Client: The target is an AlpA family transcriptional regulator from Alphaproteobacteria.

Target sequence: MAERFMTMEQVRGRVALSKTEIYRKIKAGAFPKPVPLGTQKVAFVESEVAAWMDDRLRARAEGEGAERRSQQGRDAVSARPDRANG

Starting minibinder: PSMEEISESVLNRIDYYAYQAPDFFIPKNDAIERLLRSSARREFVLKLAAVPADDREGFLRVISEMIAANQ

A model of the two together, with the target as the first chain:
Amino acid sequence: MAERFMTMEQVRGRVALSKTEIYRKIKAGAFPKPVPLGTQKVAFVESEVAAWMDDRLRARAEGEGAERRSQQGRDAVSARPDRANG
Amino acid sequence: PSMEEISESVLNRIDYYAYQAPDFFIPKNDAIERLLRSSARREFVLKLAAVPADDREGFLRVISEMIAANQ
């Protein structure tokens, strides 16, 4: 399966942001940068856009998890060297 | 080239330059989109298409002029 490229119009519809907001986030390093496709053309990588959306959900959940951990203890103890070589 | 092909090329250049020059495009994007939805769309696209591919300054200048003319 090859990656899918998305136009800016397609990205706007997926992430529910205006084009202006997307440009701001790209400038700030907070949104995946587009890929040059040749002379004077860019596109976005669908998997990178999806990962950005997942990261937004993870950041919300992580804030809740970090708040819980902060309340549990003074010391952050790394409990789990869970390494699978799959 | 067809008008559809010309429009696609121009829109690609807009997105390309917006990535490279966000300080120009961020404040102007709403006006650019209004032009693209207006009766001035064909004129706007054709004027931009007439700017040579290596003339970024000229491309940005046409955008500014068309925004001002359609305020």
């Amino acid at each position: 399966m090859a990656e899918r490229f998305m136009t800016m119009e397609q990205v706007r519809g997926r992430v529910a942001l205006s084009k202006t907001e997307i440009y701001r986030k790209i400038k700030a390093g907070a949104f995946p940068k587009p890929v040059p496709l040749g002379t004077q053309k860019v596109a976005f990588v669908e998997s990178e856009v999806a990962a950005w959306m997942d990261d937004r959900l993870r950041a919300r959940a992580e804030g809740e998890g970090a708040e819980r951990r902060s309340q549990q203890g003074r010391d952050a103890v790394s409990a789990r060297p869970d390494r699978a070589n799959g | 080239p067809s008008m559809e092909e010309i429009s696609e090329s121009v829109l690609n250049r807009i997105d390309y330059y917006a990535y490279q020059a966000p300080d120009f495009f961020i404040p102007k994007n709403d006006a650019i989109e209004r032009l693209l939805r207006s009766s001035a769309r064909r004129e706007f696209v054709l004027k931009l298409a007439a700017v040579p591919a290596d003339d970024r300054e000229g491309f940005l200048r046409v955008i500014s002029e068309m925004i001002a003319a359609n305020q």

Consultant: Every structure and outcome here comes from computational prediction of the binding interface, not from measurement.

Client: Would you expect Y16F+N29Q+D30G to loosen this binder's hold on the target?

Consultant: Yes, the predicted hold loosens. In helix 1, binder Phe16 keeps tyrosine's packing against target Gln40, Lys41 and Val42 and adds Thr39. In helix 2, binder Gln29 rests on target Lys19, giving up asparagine's hydrogen bond to Thr20 and packing on Tyr23. Binder Gly30 loses a glancing contact with target Thr20, and binder Glu33 loses its salt bridge to target Arg12. The helix 2 losses seem the likelier cause.

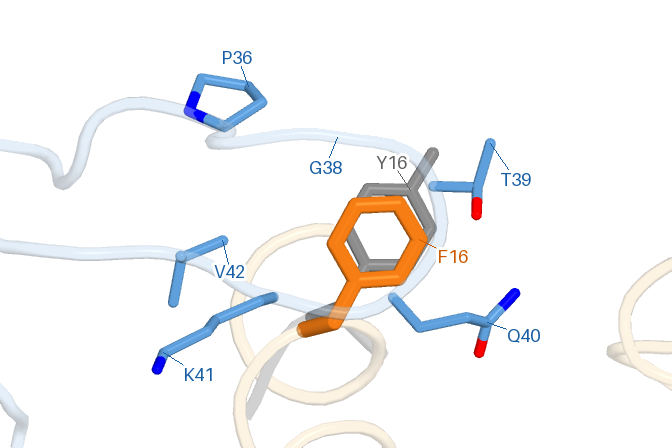
Y16F near target Pro36 and Gly38 through Val42, with the old side chain gray, the new one orange and target residues blue. Throughout, dashed lines are the polar contacts of just the one model drawn; the text goes by what most predictions agree on, which may be fewer bonds.

Client: Back on the starting sequence, does S7A+R37N weaken binding?

Consultant: No, predicted binding looks about the same. Neither binder position makes a lasting contact with the target before or after, which may explain the tolerance. The parent sequence, our best so far, stays as it is.

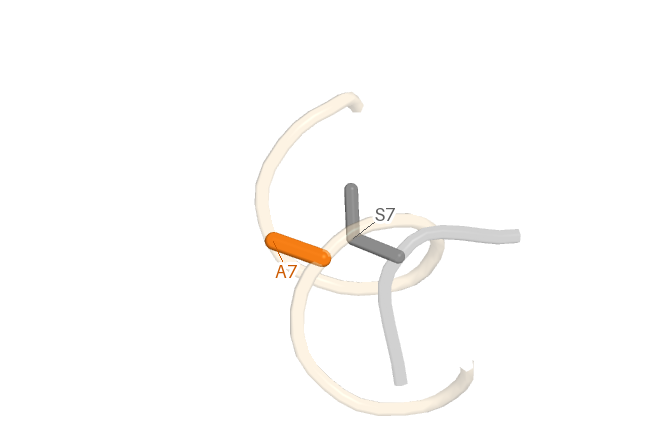
S7A, with no target residue close enough to draw.

Client: True or false: relative to the parent sequence, N12Y+R13H+Y16T would favor binding.

Consultant: False; predicted binding is far worse, with no reliable pose. In the parent, binder Asn12 lies against target Lys41, binder Arg13 hydrogen-bonds to target Gln40, and binder Tyr16 covers the same loop. Threonine is probably too small to replace that ring, though any of these swaps could be responsible.

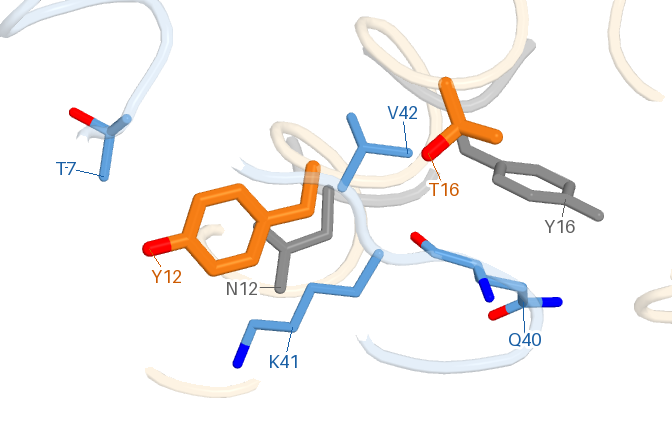
Y16T and N12Y with target Thr7, Gln40, Lys41 and Val42.

Client: Would you expect D23Y+E33Q to loosen the hold?

Consultant: Yes, the modelled hold loosens greatly, and the candidate cannot be placed with confidence. Binder Asp23 and Glu33 form salt bridges in the parent with target Lys27 and Arg12, respectively. Both replacements are neutral, so lost charge pairing is a plausible explanation.

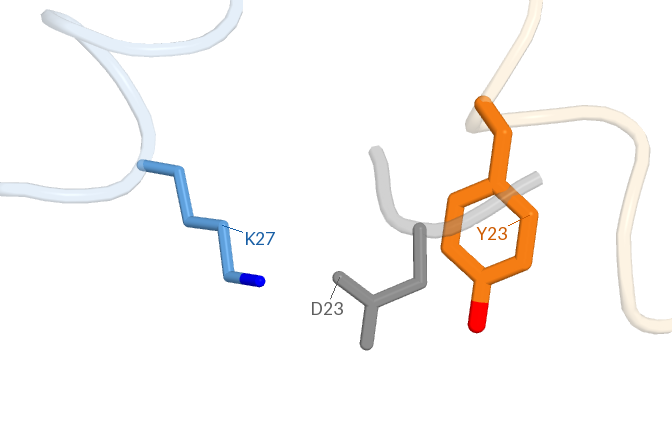
D23Y near target Lys27, with the variant laid onto the earlier design's pose.

Client: Does I26Y+D30A weaken binding?

Consultant: Yes, severely in the prediction, leaving the pose uncertain. The parent's Ile26 nestles against Tyr23, Arg24 and Lys27 on a target helix, where a larger, flat tyrosine may not fit. Binder Ala30 also removes a carboxylate near target Thr20, and the effects cannot be separated.

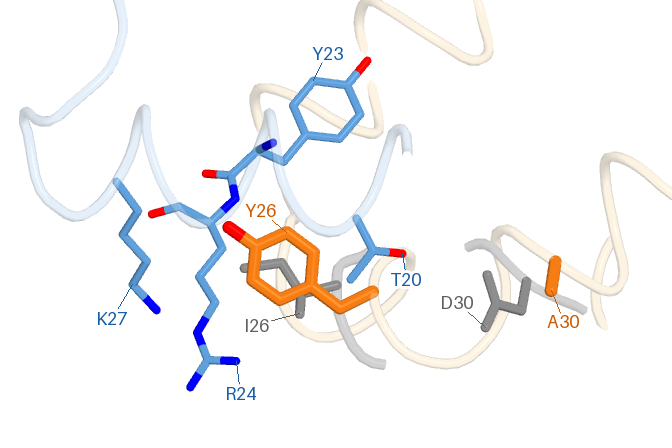
I26Y and D30A with target Thr20, Tyr23, Arg24 and Lys27.

Client: True or false: Y19F+F25W+E33L would improve on the parent's binding.

Consultant: False; computed binding is much poorer, with no dependable placement. The parent's Tyr19 contacts target Ile26, Lys33 and Pro34, while its Phe25 meets target Tyr23. The swaps remove a hydroxyl, enlarge a ring and erase the charge that pairs with target Arg12. Each could contribute.

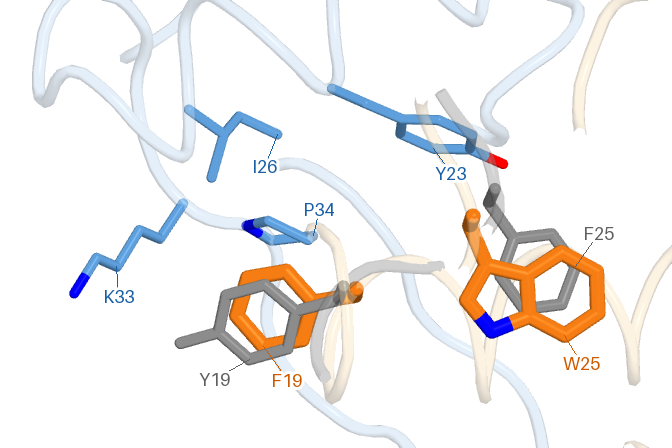
Y19F and F25W with target Tyr23, Ile26, Lys33 and Pro34.

Client: Would you expect R13I+A18D to loosen the binder's grip?

Consultant: Yes, the predicted grip is far looser, and no clear pose emerges. The parent's small Ala18 sits against target Tyr23, so aspartate might bury a charge in a tight space. Binder Ile13 also lacks the polar side chain that arginine offers target Gln40.

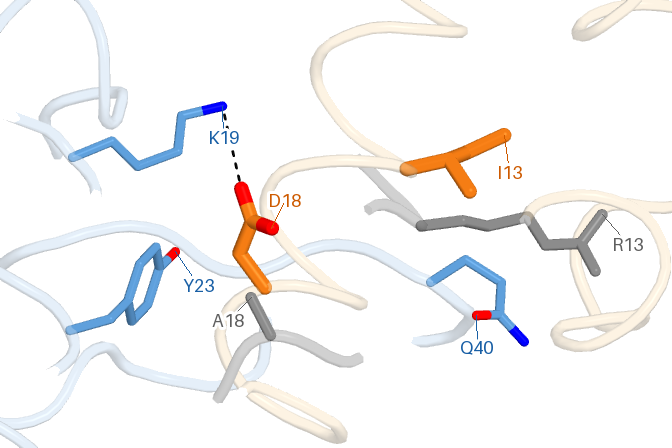
R13I and A18D with target Lys19, Tyr23 and Gln40.

Client: Does I6L+P27E weaken binding?

Consultant: No, it strengthens predicted binding, and this candidate becomes the parent sequence. Neither binder position steadily touches the target before or after, so contacts do not explain the gain. Leucine generally suits helices better than isoleucine, and replacing proline restores a backbone hydrogen-bond donor, so the binder's helices may be steadier.

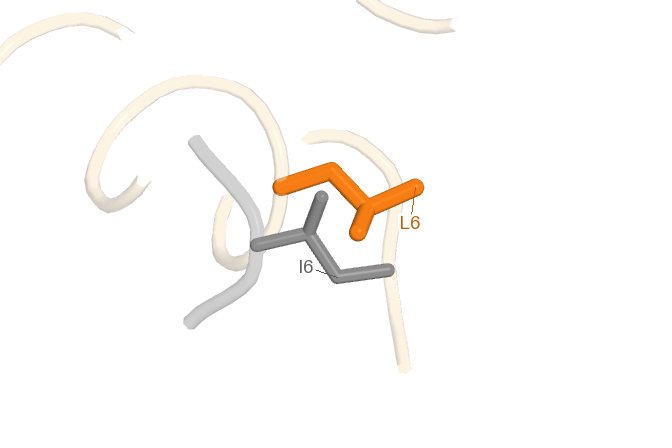
I6L, with no target residue near enough to show.

Client: True or false: relative to this new parent, Y16F+F25I+N29H would favor binding.

Consultant: False; it is predicted to disfavor binding strongly. Binder Phe16 again adds target Thr39, but binder Ile25 loses phenylalanine's contact with target Tyr23. Binder His29 keeps asparagine's contacts with target Lys19 and Thr20, yet also leaves Tyr23. Uncovering that ring may be the main cost, although binder Tyr17 loses its hydrogen bond to target Gln40 too.

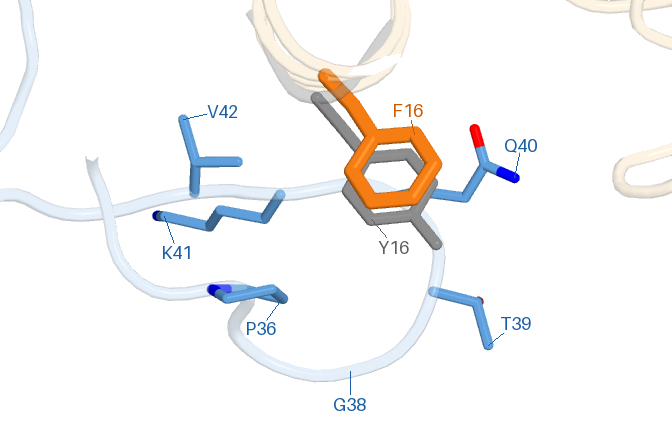
Y16F with target Pro36 and Gly38 through Val42.

Client: Would you expect F25W+E33K to loosen the hold?

Consultant: Yes, the computed hold is much looser, without a trustworthy pose. Binder Lys33 puts a positive charge where glutamate pairs with target Arg12, probably turning attraction into repulsion. Binder Trp25 may also be too bulky for phenylalanine's place against target Tyr23, but it has only appeared alongside the loss of binder Glu33.

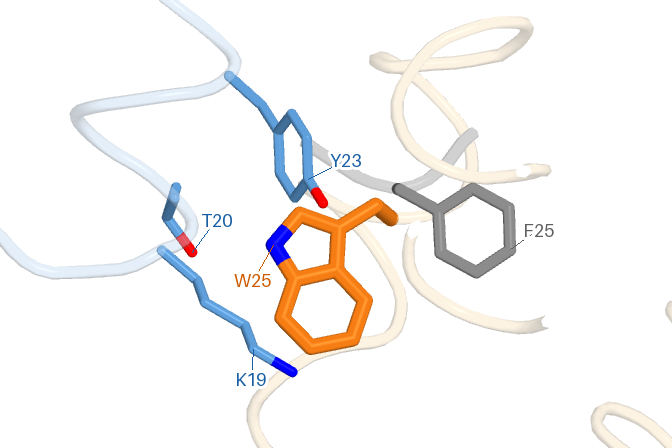
F25W with target Lys19, Thr20 and Tyr23.

Client: Does S7L+Q20L+D54G weaken binding?

Consultant: No, modelled binding strengthens, and all three swaps join the parent sequence. None of these binder positions has a persistent target contact in either version. Elsewhere, binder Tyr16 gains packing on target Thr39, while binder Tyr17 loses its hydrogen bond to target Gln40, a bond that therefore looks dispensable. The binder may settle differently against the loop, but the cause is unclear.

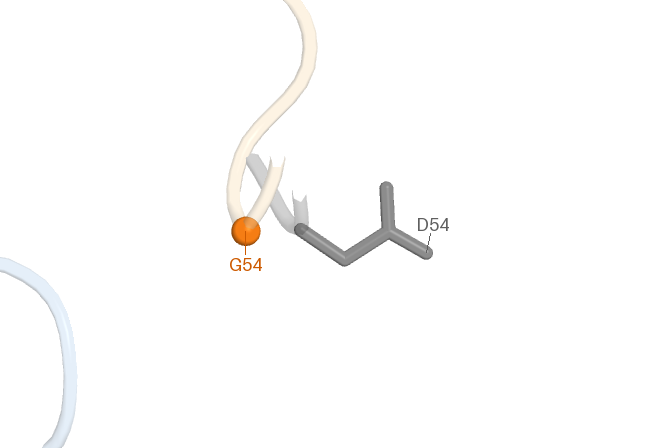
D54G, with no target residue within drawing range.

Client: True or false: against the updated parent, N12W+D15E+I26Y would favor binding.

Consultant: False; expected binding falls sharply, and the pose is unresolved. The parent's Asp15 touches target Met8, forms a salt bridge with Lys19 and hydrogen-bonds to Tyr23. Glutamate keeps the charge, but its extra length may spoil that geometry. Large rings replacing binder Asn12 and Ile26 could also crowd target Lys41 and Tyr23.

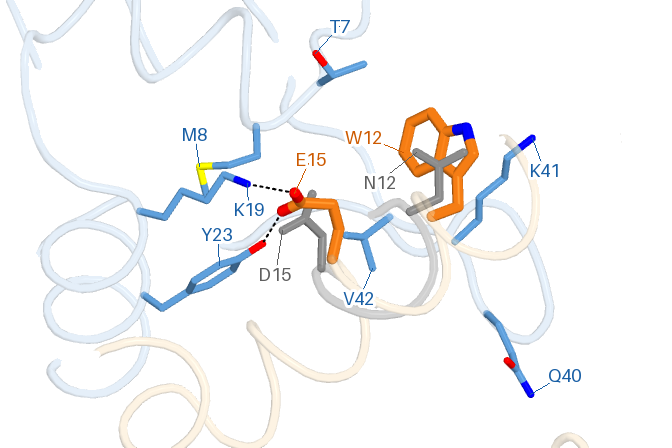
D15E and N12W with target residues including Met8, Lys19, Tyr23 and Lys41.

Client: Would you expect L11N+Y16F+F25Y to loosen the hold?

Consultant: No, it tightens the predicted hold, and this becomes the parent sequence. Binder Asn11 only grazes target Lys19, as leucine does. Binder Phe16 keeps the packing on target Thr39 through Val42, and binder Tyr25 stays against target Tyr23. Keeping both rings about the same size probably preserves the fit, but these unchanged contacts do not reveal which swap helps.

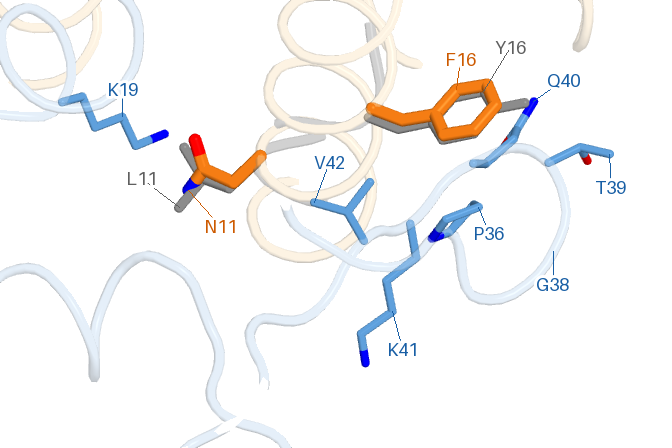
Y16F and L11N with target Lys19, Pro36 and Gly38 through Val42.

Client: Does N12Y+I14L+I26Y weaken binding relative to this new parent?

Consultant: Yes, this candidate is predicted to bind far worse, with no settled pose. It puts rings where binder Asn12 meets target Lys41 and where binder Ile26 meets target Tyr23, Arg24 and Lys27. It also alters binder Ile14, which only brushes target Tyr23. Every candidate with I26Y so far fares badly, suggesting crowding, though that swap has not appeared alone.

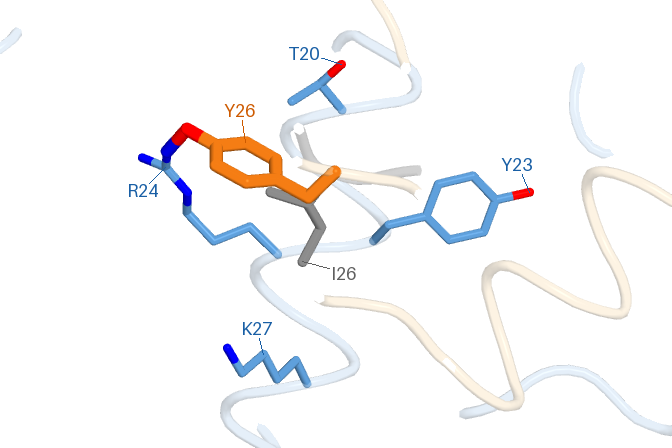
I26Y with target Thr20, Tyr23, Arg24 and Lys27.

Client: True or false: F16Y+I26S+E33Y would favor binding compared with the parent.

Consultant: False; it disfavors binding by a wide margin in the prediction. Binder Tyr16 keeps the same loop contacts, so suspicion falls mainly on the other swaps. Small, polar binder Ser26 retains target Arg24 but loses Tyr23 and Lys27. Binder Tyr33 trades the salt bridge with target Arg12 for packing and a hydrogen bond at Lys19, apparently too little compensation.

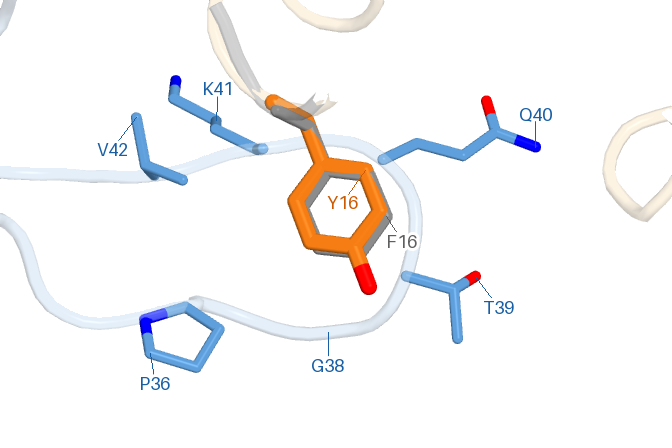
F16Y with target Pro36 and Gly38 through Val42.

Client: Would you expect A18R+P22Y+N29Q to loosen the hold?

Consultant: Yes, the modelled hold is far looser, with no convincing placement. The parent's compact Ala18 and Pro22 rest on target Tyr23 and Lys27, respectively, where large replacements may clash. Binder Gln29 may also be too long to keep asparagine's hydrogen bond to target Thr20.

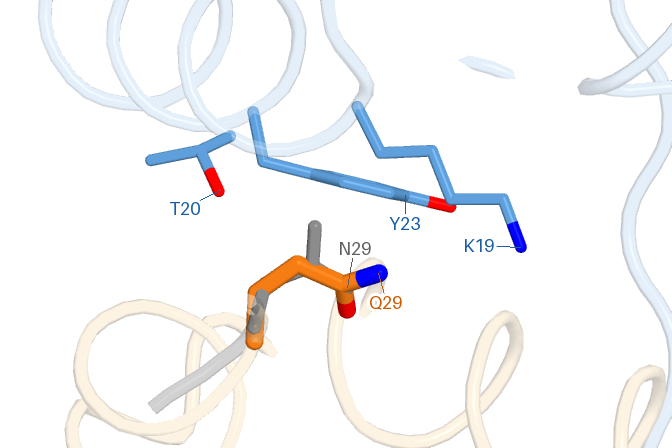
N29Q with target Lys19, Thr20 and Tyr23.

Client: Does D23W+E33D weaken binding?

Consultant: Yes, predicted binding drops steeply. Binder Trp23 only skims target Lys27, losing the salt bridge, and binder Asp33 seems too short to reach target Arg12. Binder Ile26, Asn29 and Asp30 also lose their respective contacts with target Lys27, Tyr23 and Thr20.

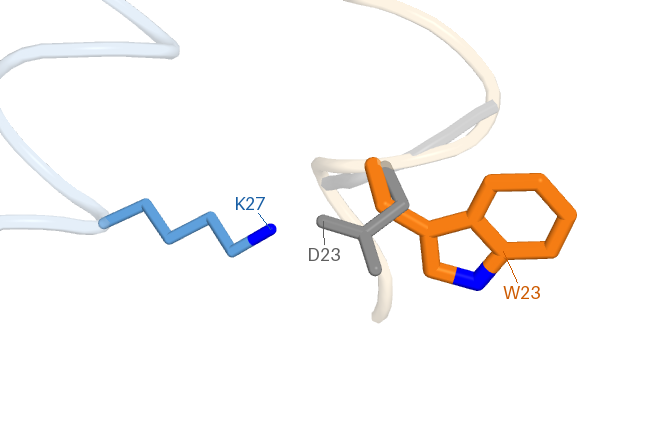
D23W with target Lys27.

Client: Which design is best overall, and what does this target want?

Consultant: The best combines I6L+P27E, S7L+Q20L+D54G and L11N+Y16F+F25Y. It is predicted to bind far better than the start, with a confidently modelled interface.

Final sequence: PSMEELLESVNNRIDFYAYLAPDFYIEKNDAIERLLRSSARREFVLKLAAVPAGDREGFLRVISEMIAANQ

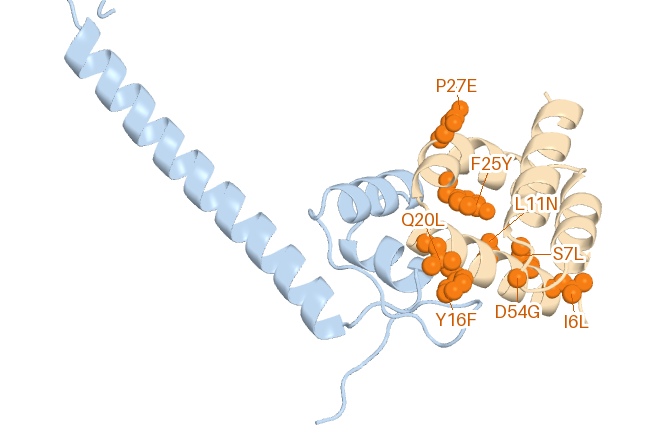
The final complex, with the target pale blue, the binder pale orange and side chains that differ from the start as orange spheres.

Consultant: The predictions favor binder acids at Asp15, Asp23 and Glu33, facing target Lys19, Lys27 and Arg12. Around target Tyr23, they favor the binder's small Ala18, aromatic Tyr25 and aliphatic Ile26, with binder Asn29 and Asp30 hydrogen-bonding to target Thr20. The binder's Phe16 and Tyr19 rings cover the target loop from Pro34 to Val42, supported by binder Asn12 and Arg13.

The swaps come in groups, so individual preferences remain inferences. Still, the predictions argue against neutralizing or resizing those acids, adding bulk at binder positions 12, 18, 22 or 26, and shrinking the side chains at 16, 25 or 26 by much. They favor keeping the interface chemistry, with only conservative ring swaps there, and varying positions at its edge or away from the target.